Q: A phenylalanine stands out among the many acidic residues of this site, which belongs to a HEAT repeat domain-containing protein from Clostridia. The target sequence, possibly a single domain, is: MKCINFDERFADFTAKWMKEHRGEYKTYDEMEDDLPRVYTEFLNMPAKWLDGVTPGAYFTQFEDAKDLVDWMVQYCQKDIPVPDMLMEQIQAVGRPCEKRLLTLLRDESDAIPEEARMTAIGLLRDMGSTLPKMLYIQWQLNREMKDDLADNALDSLRDMGKEALQPMLENLNKANEAGQEALLDVLANFPGHENVYQLAVRLFEKNPNRRALFASYLAKLGDPRALPVLIAAANEENCRYMDFIELRAAIEELGGEAPEREFYDDPEYEALHPMDDGDDDTPMQ

The starting minibinder, 86 residues long, is: MKSKEELEKELIELVKKENRNWIYLEHKFRKDLELFEKFAEIVRKLVRIQRKYGLDSEEALRLLRNLQGAYLRFRIKLKLKEQKEK

This is the structural model for those sequences.
């Protein structure tokens, strides 16, 4: 299947349009305000490079789910941006493409680039799909701390809300520590589950260098049994200013009273009083 | 002082990184416009650097065009959504 770069074609169309309208805009924001009209004109103009079909109608001619999803994968394999109109057609076809995208995510072939898997997760998210729920949870169970694919899937689990709640709870103890932390990030939004609370307390105590994160989870969980460990951490002589801010918020959210402290000589406090970082025109930081 | 060739190699690597960031983070930008605006500022800085130093290889221009395309498509969709809500 031919992989036409629609982003490049739109960019060329827009550049021609701007050249023809030179001087009509005082600011970049004024020009950007007109881009929806320019884009609509692009979508509706018959294109020679599409054999006279418009960019907006081109992909609507195709309804086979395998062809459409394979086409998306070919775009990724060729390092060409997947056209919005192709992704819209995949969504418009609906359930057959939803099932095909799930099949794609289960496929472990080296021929499938991670970019295609990421795009598939995004499409399933846009379609409101819960079909990949168990696959996404399975990806958490033996993950590494840094795993971009698992993180994208975790964000979709977050969007599923209560639909994913019970399966995540049932798999929490099966996950390795990185996976438990990932699942906790989602499960912290669902108070009332003892195993989630106990995990959050354990990770808070185990990770003093990341207290702000786990304090935020304890606050969301809303269980006042966490108050003693939070207050103890907030009272530690070496408590950093940034940690204290989050500890105070968590203590107050849980109905407790945070200690009063001063941080005037704390390096983190002083670093938050901005020194002008300047206009950083240095290339390639 | 870095040479033009060194700057172009570095620009290409930074633009590749930001194209990957777009794919991995787009879903977050939809929920957090402040995060998107920080990404947009990075894109504008890369374009300014390309223009300031004349970094015009086919690869650099193609990769920047892809990144600008992603930015523009997102901005257009936001403005179309705003117009429909009015």
């Amino acid at each position: 299947m031919k992989c036409i770069n629609f982003d490049e074609r739109f960019a060329d169309f827009t550049a021609k349009w701007m050249k023809e309208h030179r001087g009509e805009y005082k600011t970049y924001d004024e020009m950007e305000d007109d881009l929806p009209r320019v884009y609509t004109e692009f979508l509706n103009m018959p294109a020679k490079w599409l054999d006279g079909v418009t960019p907006g109608a081109y992909f609507t001619q195709f309804e086979d789910a395998k062809d459409l999803v394979d086409w998306m994968v070919q775009y990724c394999q060729k390092d060409i941006p997947v056209p919005d109109m192709l992704m819209e057609q995949i969504q418009a076809v609906g359930r057959p493409c939803e099932k095909r995208l799930l099949t794609l995510l289960r496929d472990e072939s080296d021929a499938i680039p991670e970019e295609a898997r990421m795009t598939a997760i995004g499409l399933l998210r846009d379609m409101g799909s819960t079909l990949p729920k168990m696959l996404y949870i399975q990806w958490q169970l033996n993950r590494e701390m840094k795993d971009d694919l698992a993180d994208n899937a975790l964000d979709s689990l977050r969007d599923m809300g209560k639909e994913a709640l019970q399966p995540m709870l049932e798999n929490l103890n099966k996950a390795n520590e990185a996976g438990q932390e990932a699942l906790l990030d989602v499960l912290a939004n669902f108070p009332g589950h003892e195993n989630v609370y106990q995990l959050a307390v354990r990770l808070f105590e185990k990770n003093p260098n990341r207290r702000a994160l786990f304090a935020s989870y304890l606050a969301k969980l809303g269980d006042p049994r966490a108050l003693p460990v939070l207050i103890a951490a907030a009272n530690e002589e070496n408590c950093r200013y940034m940690d204290f801010i989050e500890l105070r918020a968590a203590i107050e959210e849980l109905g407790g009273e945070a200690p009063e402290r001063e941080f005037y000589d704390d390096p983190e406090y002083e670093a938050l009083h901005p020194m002008d970082d300047g206009d950083d025109d240095t290339p390639m930081q | 002082m870095k040479s033009k060739e060194e700057l172009e190699k570095e620009l290409i690597e930074l633009v590749k990184k930001e194209n990957r960031n777009w794919i991995y983070l787009e879903h977050k930008f939809r929920k957090d416009l402040e995060l998107f605006e920080k990404f947009a500022e990075i894109v504008r800085k890369l374009v300014r650097i390309q223009r300031k130093y004349g970094l015009d290889s086919e690869e650099a221009l193609r990769l920047l065009r892809n990144l600008q395309g992603a930015y523009l498509r997102f901005r257009i969709k936001l403005k179309l959504k705003e117009q429909k809500e009015k």

How do the two meet?

A: All the structures and shifts in binding described here come from computation, not from experiment. That phenylalanine is target F10, which forms a hydrophobic patch with L35 and Y39. Binder helix 3 covers the patch and reaches target D7, D33, D79 and D84. Binder helix 1 lies along a second stretch that includes target E115, M118, D148 and D155. Each mutant is compared with the reference, meaning the best design so far.

Q: Binder L63, in helix 3, has no lasting contact with the target. What does L63K do?

A: It ranks higher than the start and becomes the reference. K63 forms a salt bridge with target D79, and binder H27 gains a hydrogen bond to target R125. The likely benefit is a positive charge within reach of an acidic loop residue.

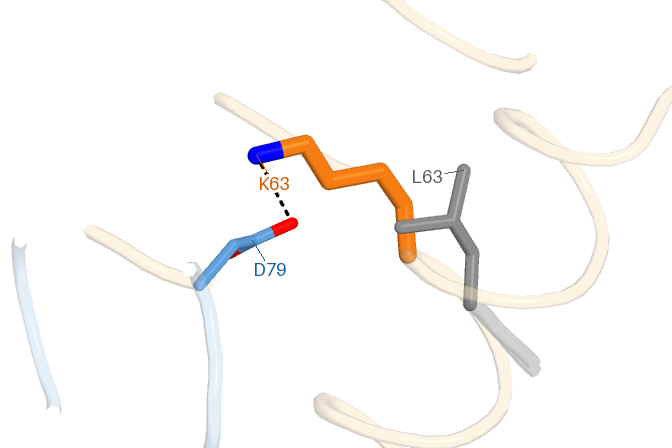
L63K beside target D79, with the old side chain gray, the new one orange and target residues blue. The close-ups each come from a single predicted structure, whose polar contacts are dashed; the text goes by what most predictions agree on, which may be fewer bonds.

Q: N19, in binder helix 1, also lacks a steady partner. How does N19K fare?

A: This mutant ranks far lower and is dropped. K19 pairs with target E115, while binder H27 loses its hold on target R125 and meets G122 and D126. That rearrangement may cost more than the new salt bridge provides.

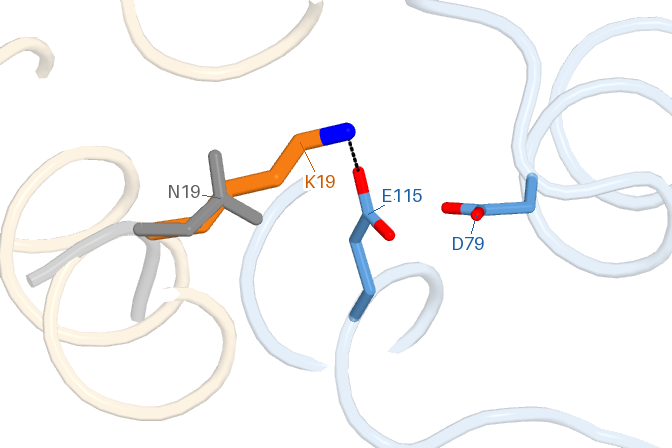
N19K, shown with target D79 and E115.

Q: What about N19K/L33P? L33 sits in binder helix 2, and neither old residue steadily touches the target.

A: The pair ranks higher, and both changes enter the reference. K19 again pairs with target E115, binder R20 gains a salt bridge to target E114, and binder N66 loses a hydrogen bond to the backbone of target D79. Since N19K alone ranks far lower, the proline makes the difference in this background. It has no steady target contact, so it may act through the binder's shape, letting K19 engage while H27 stays on target R125.

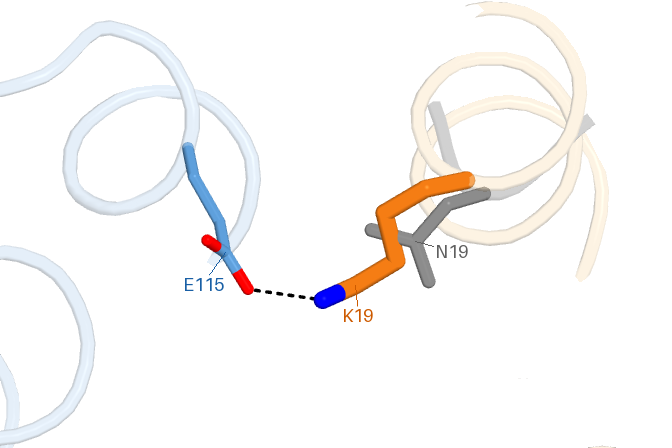
The N19K change of the double mutant, with target E115.

Q: Binder N66, in helix 3, rests against target P81. What happens with N66D?

A: The design ranks lower, so N66 stays. The aspartate still meets P81, but brings a negative charge close to target D7, which probably repels it.

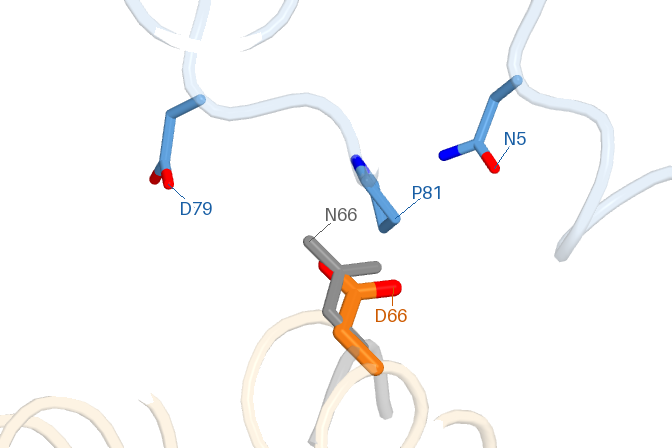
N66D among target N5, D79 and P81.

Q: In binder helix 3, R62 pairs with target D79, and L80 lies against target P36 and Y39. How does R62V/L80G compare?

A: It ranks below the reference. V62 only grazes target E8, G80 has no steady contact, and the binder shifts, with its R20 losing salt bridges to target E114 and D148. A charge pair and a hydrophobic contact disappear together, so neither change can be blamed alone.

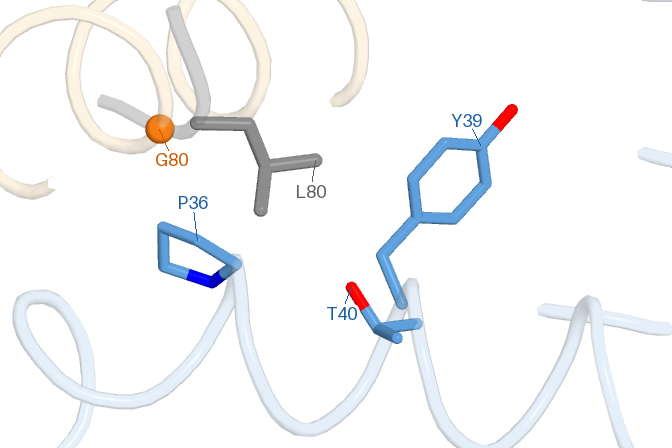
The L80G change, with target P36, Y39 and T40.

Q: Y24, in binder helix 1, touches target M118, D151, N152 and D155, with a hydrogen bond to D155. And Y24H?

A: The ranking hardly moves, and the reference stands. Histidine keeps only the contacts with D151 and N152, which suggests that the tyrosine's hydrogen bond and extra reach add little.

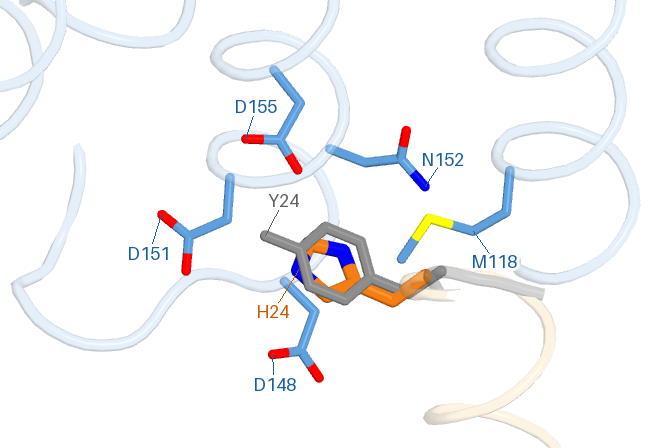
Y24H facing target M118, D148, D151, N152 and D155.

Q: Binder Q83, near the end of helix 3, just brushes target P36. What comes of Q83W?

A: It ranks about level and is not kept. Tryptophan lies against target P36 and R37, but covering more surface at this edge brings no clear predicted gain.

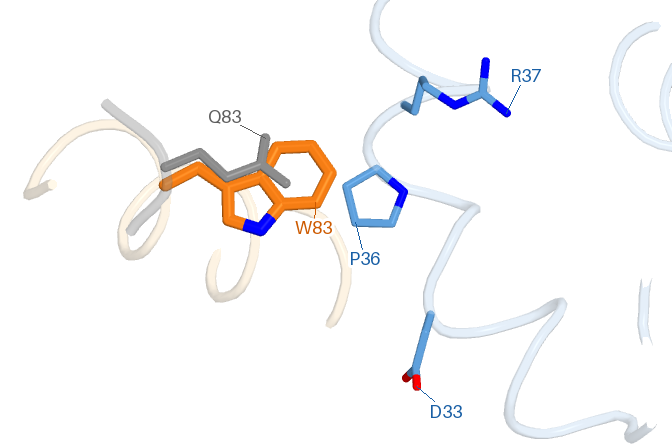
Q83W near target D33, P36 and R37.

Q: I23, in binder helix 1, sits against target E115 and M118. Where does I23S land?

A: About even with the reference, which keeps I23. Serine forms a hydrogen bond to target T119, and binder N21 picks up target E114, E115 and M118. Meanwhile binder K19 loses target E115, and binder Y24 loses target D155. The gains and losses plausibly cancel.

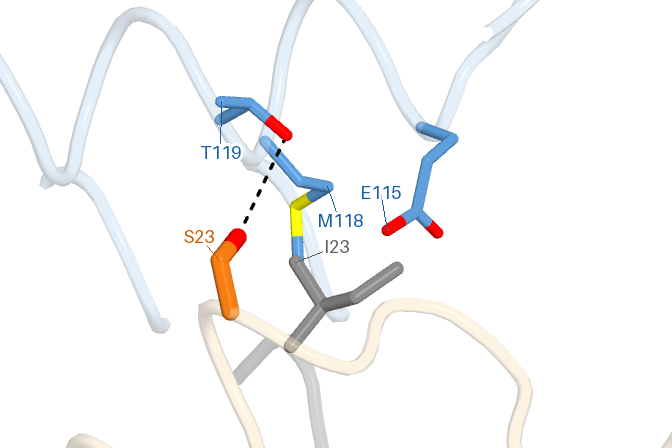
I23S with target E115, M118 and T119.

Q: Binder K77, in helix 3, makes a salt bridge with target D84. Does K77R matter?

A: The rank is essentially unchanged, so lysine stays. Arginine makes the same bridge, and either positive side chain seems to serve.

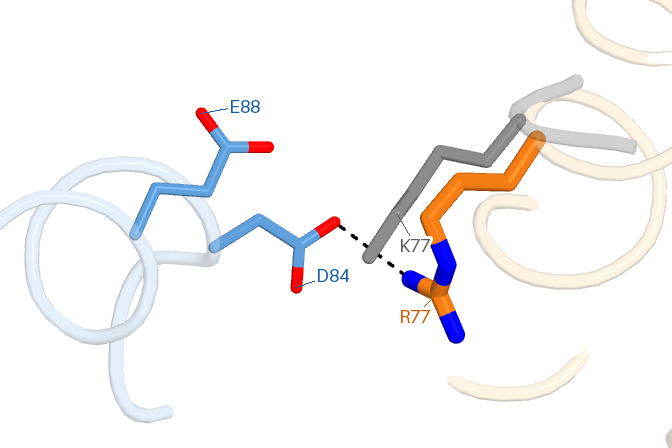
K77R beside target D84 and E88.

Q: H27, in binder helix 1, lies against target R125 and D155 and has a hydrogen bond to R125. What about H27Y?

A: That one ranks lower and is set aside. Tyrosine touches both residues but loses the hydrogen bond. Histidine's smaller ring, with a nitrogen that can accept a bond from arginine, probably fits this spot better.

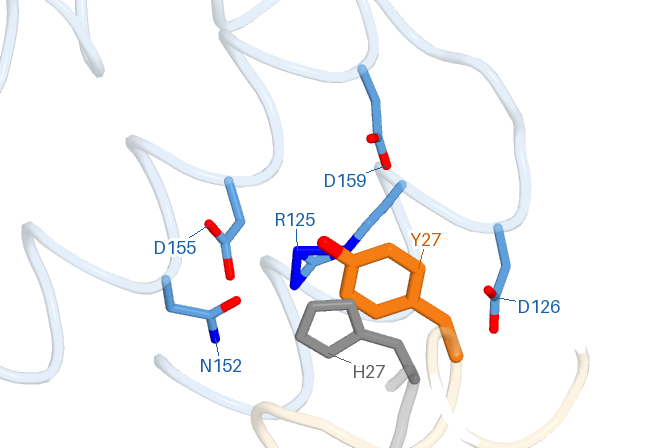
H27Y among target R125, D126, N152, D155 and D159.

Q: Back at binder Y24, with its contacts to target M118, D151, N152 and D155, what does Y24K give?

A: A higher rank, and a new reference. Lysine keeps M118 and N152 and forms a salt bridge with target D148. With histidine merely matching tyrosine, this cluster of aspartates appears to prefer a full positive charge to a ring.

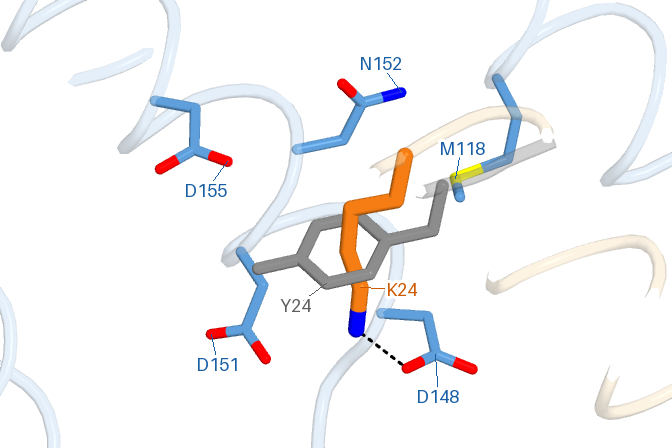
Y24K facing target M118, D148, D151, N152 and D155.

Q: Binder R20, in helix 1, leans on target D148 and pairs with its charge. How does R20D do?

A: It falls lower in the ranking, so R20 remains. The aspartate sits near target E114, the binder shifts, and binder K28 loses its bridge to target D155, although binder K31 gains one to target D159. Repulsion between the acidic groups is the likely cause.

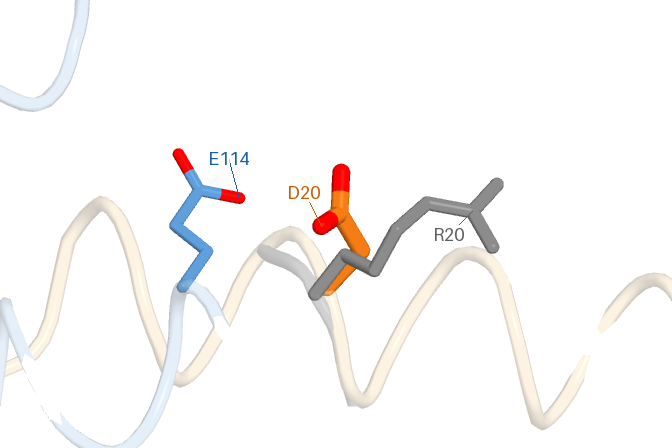
R20D near target E114, with the old binder laid onto the new pose.

Q: W22, also in binder helix 1, makes no sustained target contact. What is the result of W22F?

A: The mutant ranks higher and takes over as the reference. F22 has no steady partner on the target either, and the only added contact is between binder R20 and target E114. The contacts do not really explain the gain.

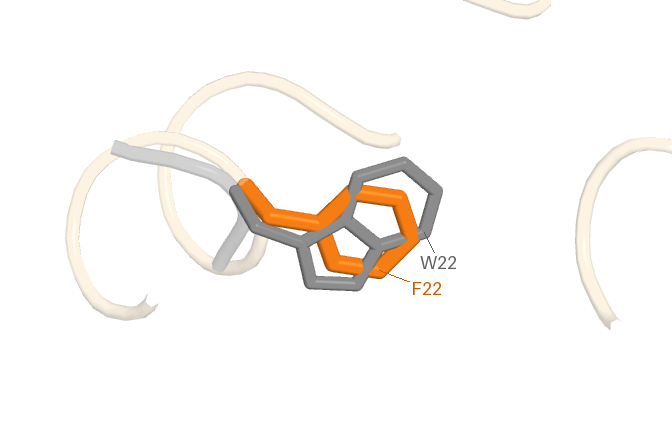
W22F, with no target residue close enough to be drawn.

Q: Binder I76, in helix 3, nestles against target F10, L35 and Y39. And I76T?

A: It ranks far lower, and isoleucine stays. Threonine reaches the same three residues, but it is smaller and puts a hydroxyl against a hydrophobic patch, where burying a polar group is probably costly. Contacts also shift elsewhere, with binder K24 slipping off target N152.

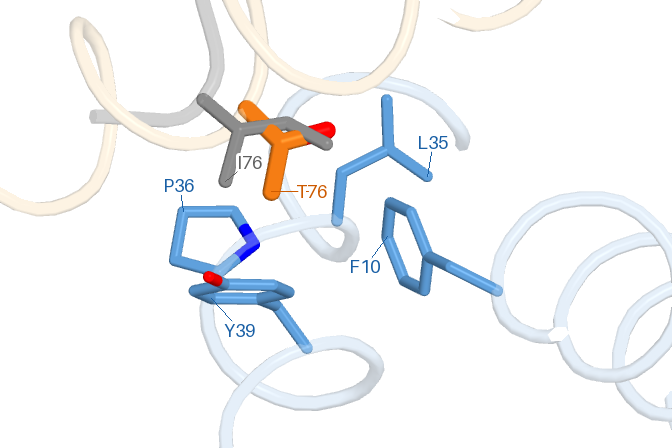
I76T against target F10, L35, P36 and Y39.

Q: Binder R20 now touches target E114 and M118 as well as bridging to D148. What does R20T do?

A: It ranks much the same and is not carried forward. Threonine touches only D148, without a salt bridge, while binder K63 and N66 add contacts with target D79, and binder R75 pairs with target E32. Those may compensate. Taken with R20D, this suggests that avoiding a negative charge here matters more than having a positive one.

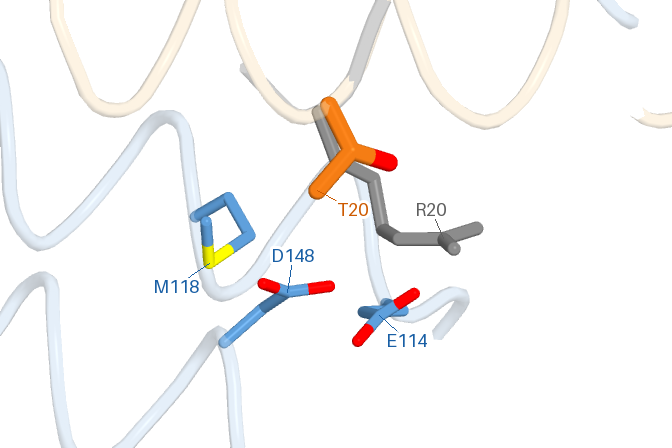
R20T with target E114, M118 and D148.

Q: Binder K24 bridges to target D148 and D151 and touches N152, while L72, in binder helix 3, skims target L35. How does K24R/L72K rank?

A: Roughly level, leaving the reference as it is. R24 lies along target D151 and N152, pairs with D155 and makes a backbone hydrogen bond with R125. K72 still only skims L35, and binder K17 picks up target D148. This fits a preference for positive charge at position 24, though the two changes are not separated.

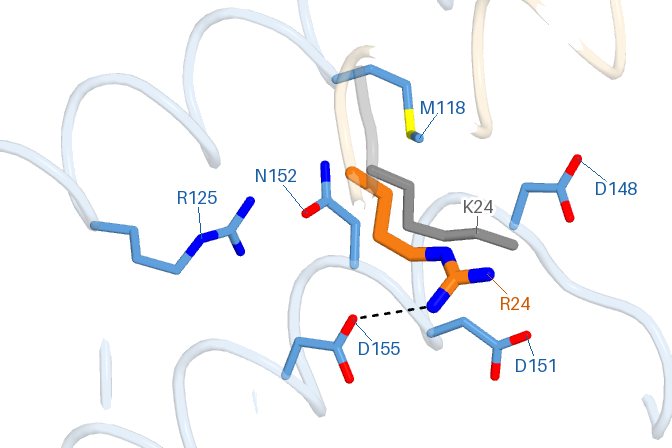
The K24R change, with target M118, R125, D148, D151, N152 and D155.

Q: Which design ranks highest overall?

A: The one carrying N19K/W22F/Y24K/L33P/L63K. It ranks far higher than the start, and its interface is predicted with confidence. Its sequence is: MKSKEELEKELIELVKKEKRNFIKLEHKFRKDPELFEKFAEIVRKLVRIQRKYGLDSEEALRKLRNLQGAYLRFRIKLKLKEQKEK

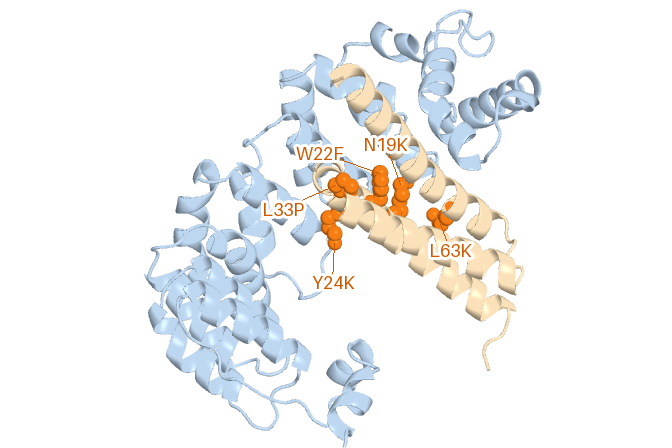
The whole final complex, with the target pale blue, the binder pale orange and the side chains that differ from the start as orange spheres.

Q: What does this target want from a binder?

A: The predictions favor a hydrophobic anchor flanked by positive charges. In helix 3, binder I76 covers target F10, L35 and Y39, with binder L80 nearby on target P36. Around them, binder R62 and K63 pair with target D79, R73 with target D7 and D84, K79 with target D33, and lysine or arginine at 77 with target D84.

In helix 1, they favor a positive side chain at binder position 24, facing target D148 and D151, and histidine at 27 for its hydrogen bond to target R125. Binder K28 and R30 add bridges to target D155 and D126, while positions 20 and 23 tolerate small polar residues. Away from the contacts, binder F22 is preferred, and K19 is favored only in company with P33.

The things to avoid are acidic residues at binder positions 20 and 66, a polar side chain at 76, tyrosine at 27, and trimming R62 and L80 together. An added contact alone, whether a salt bridge or a large ring, does not assure better predicted binding.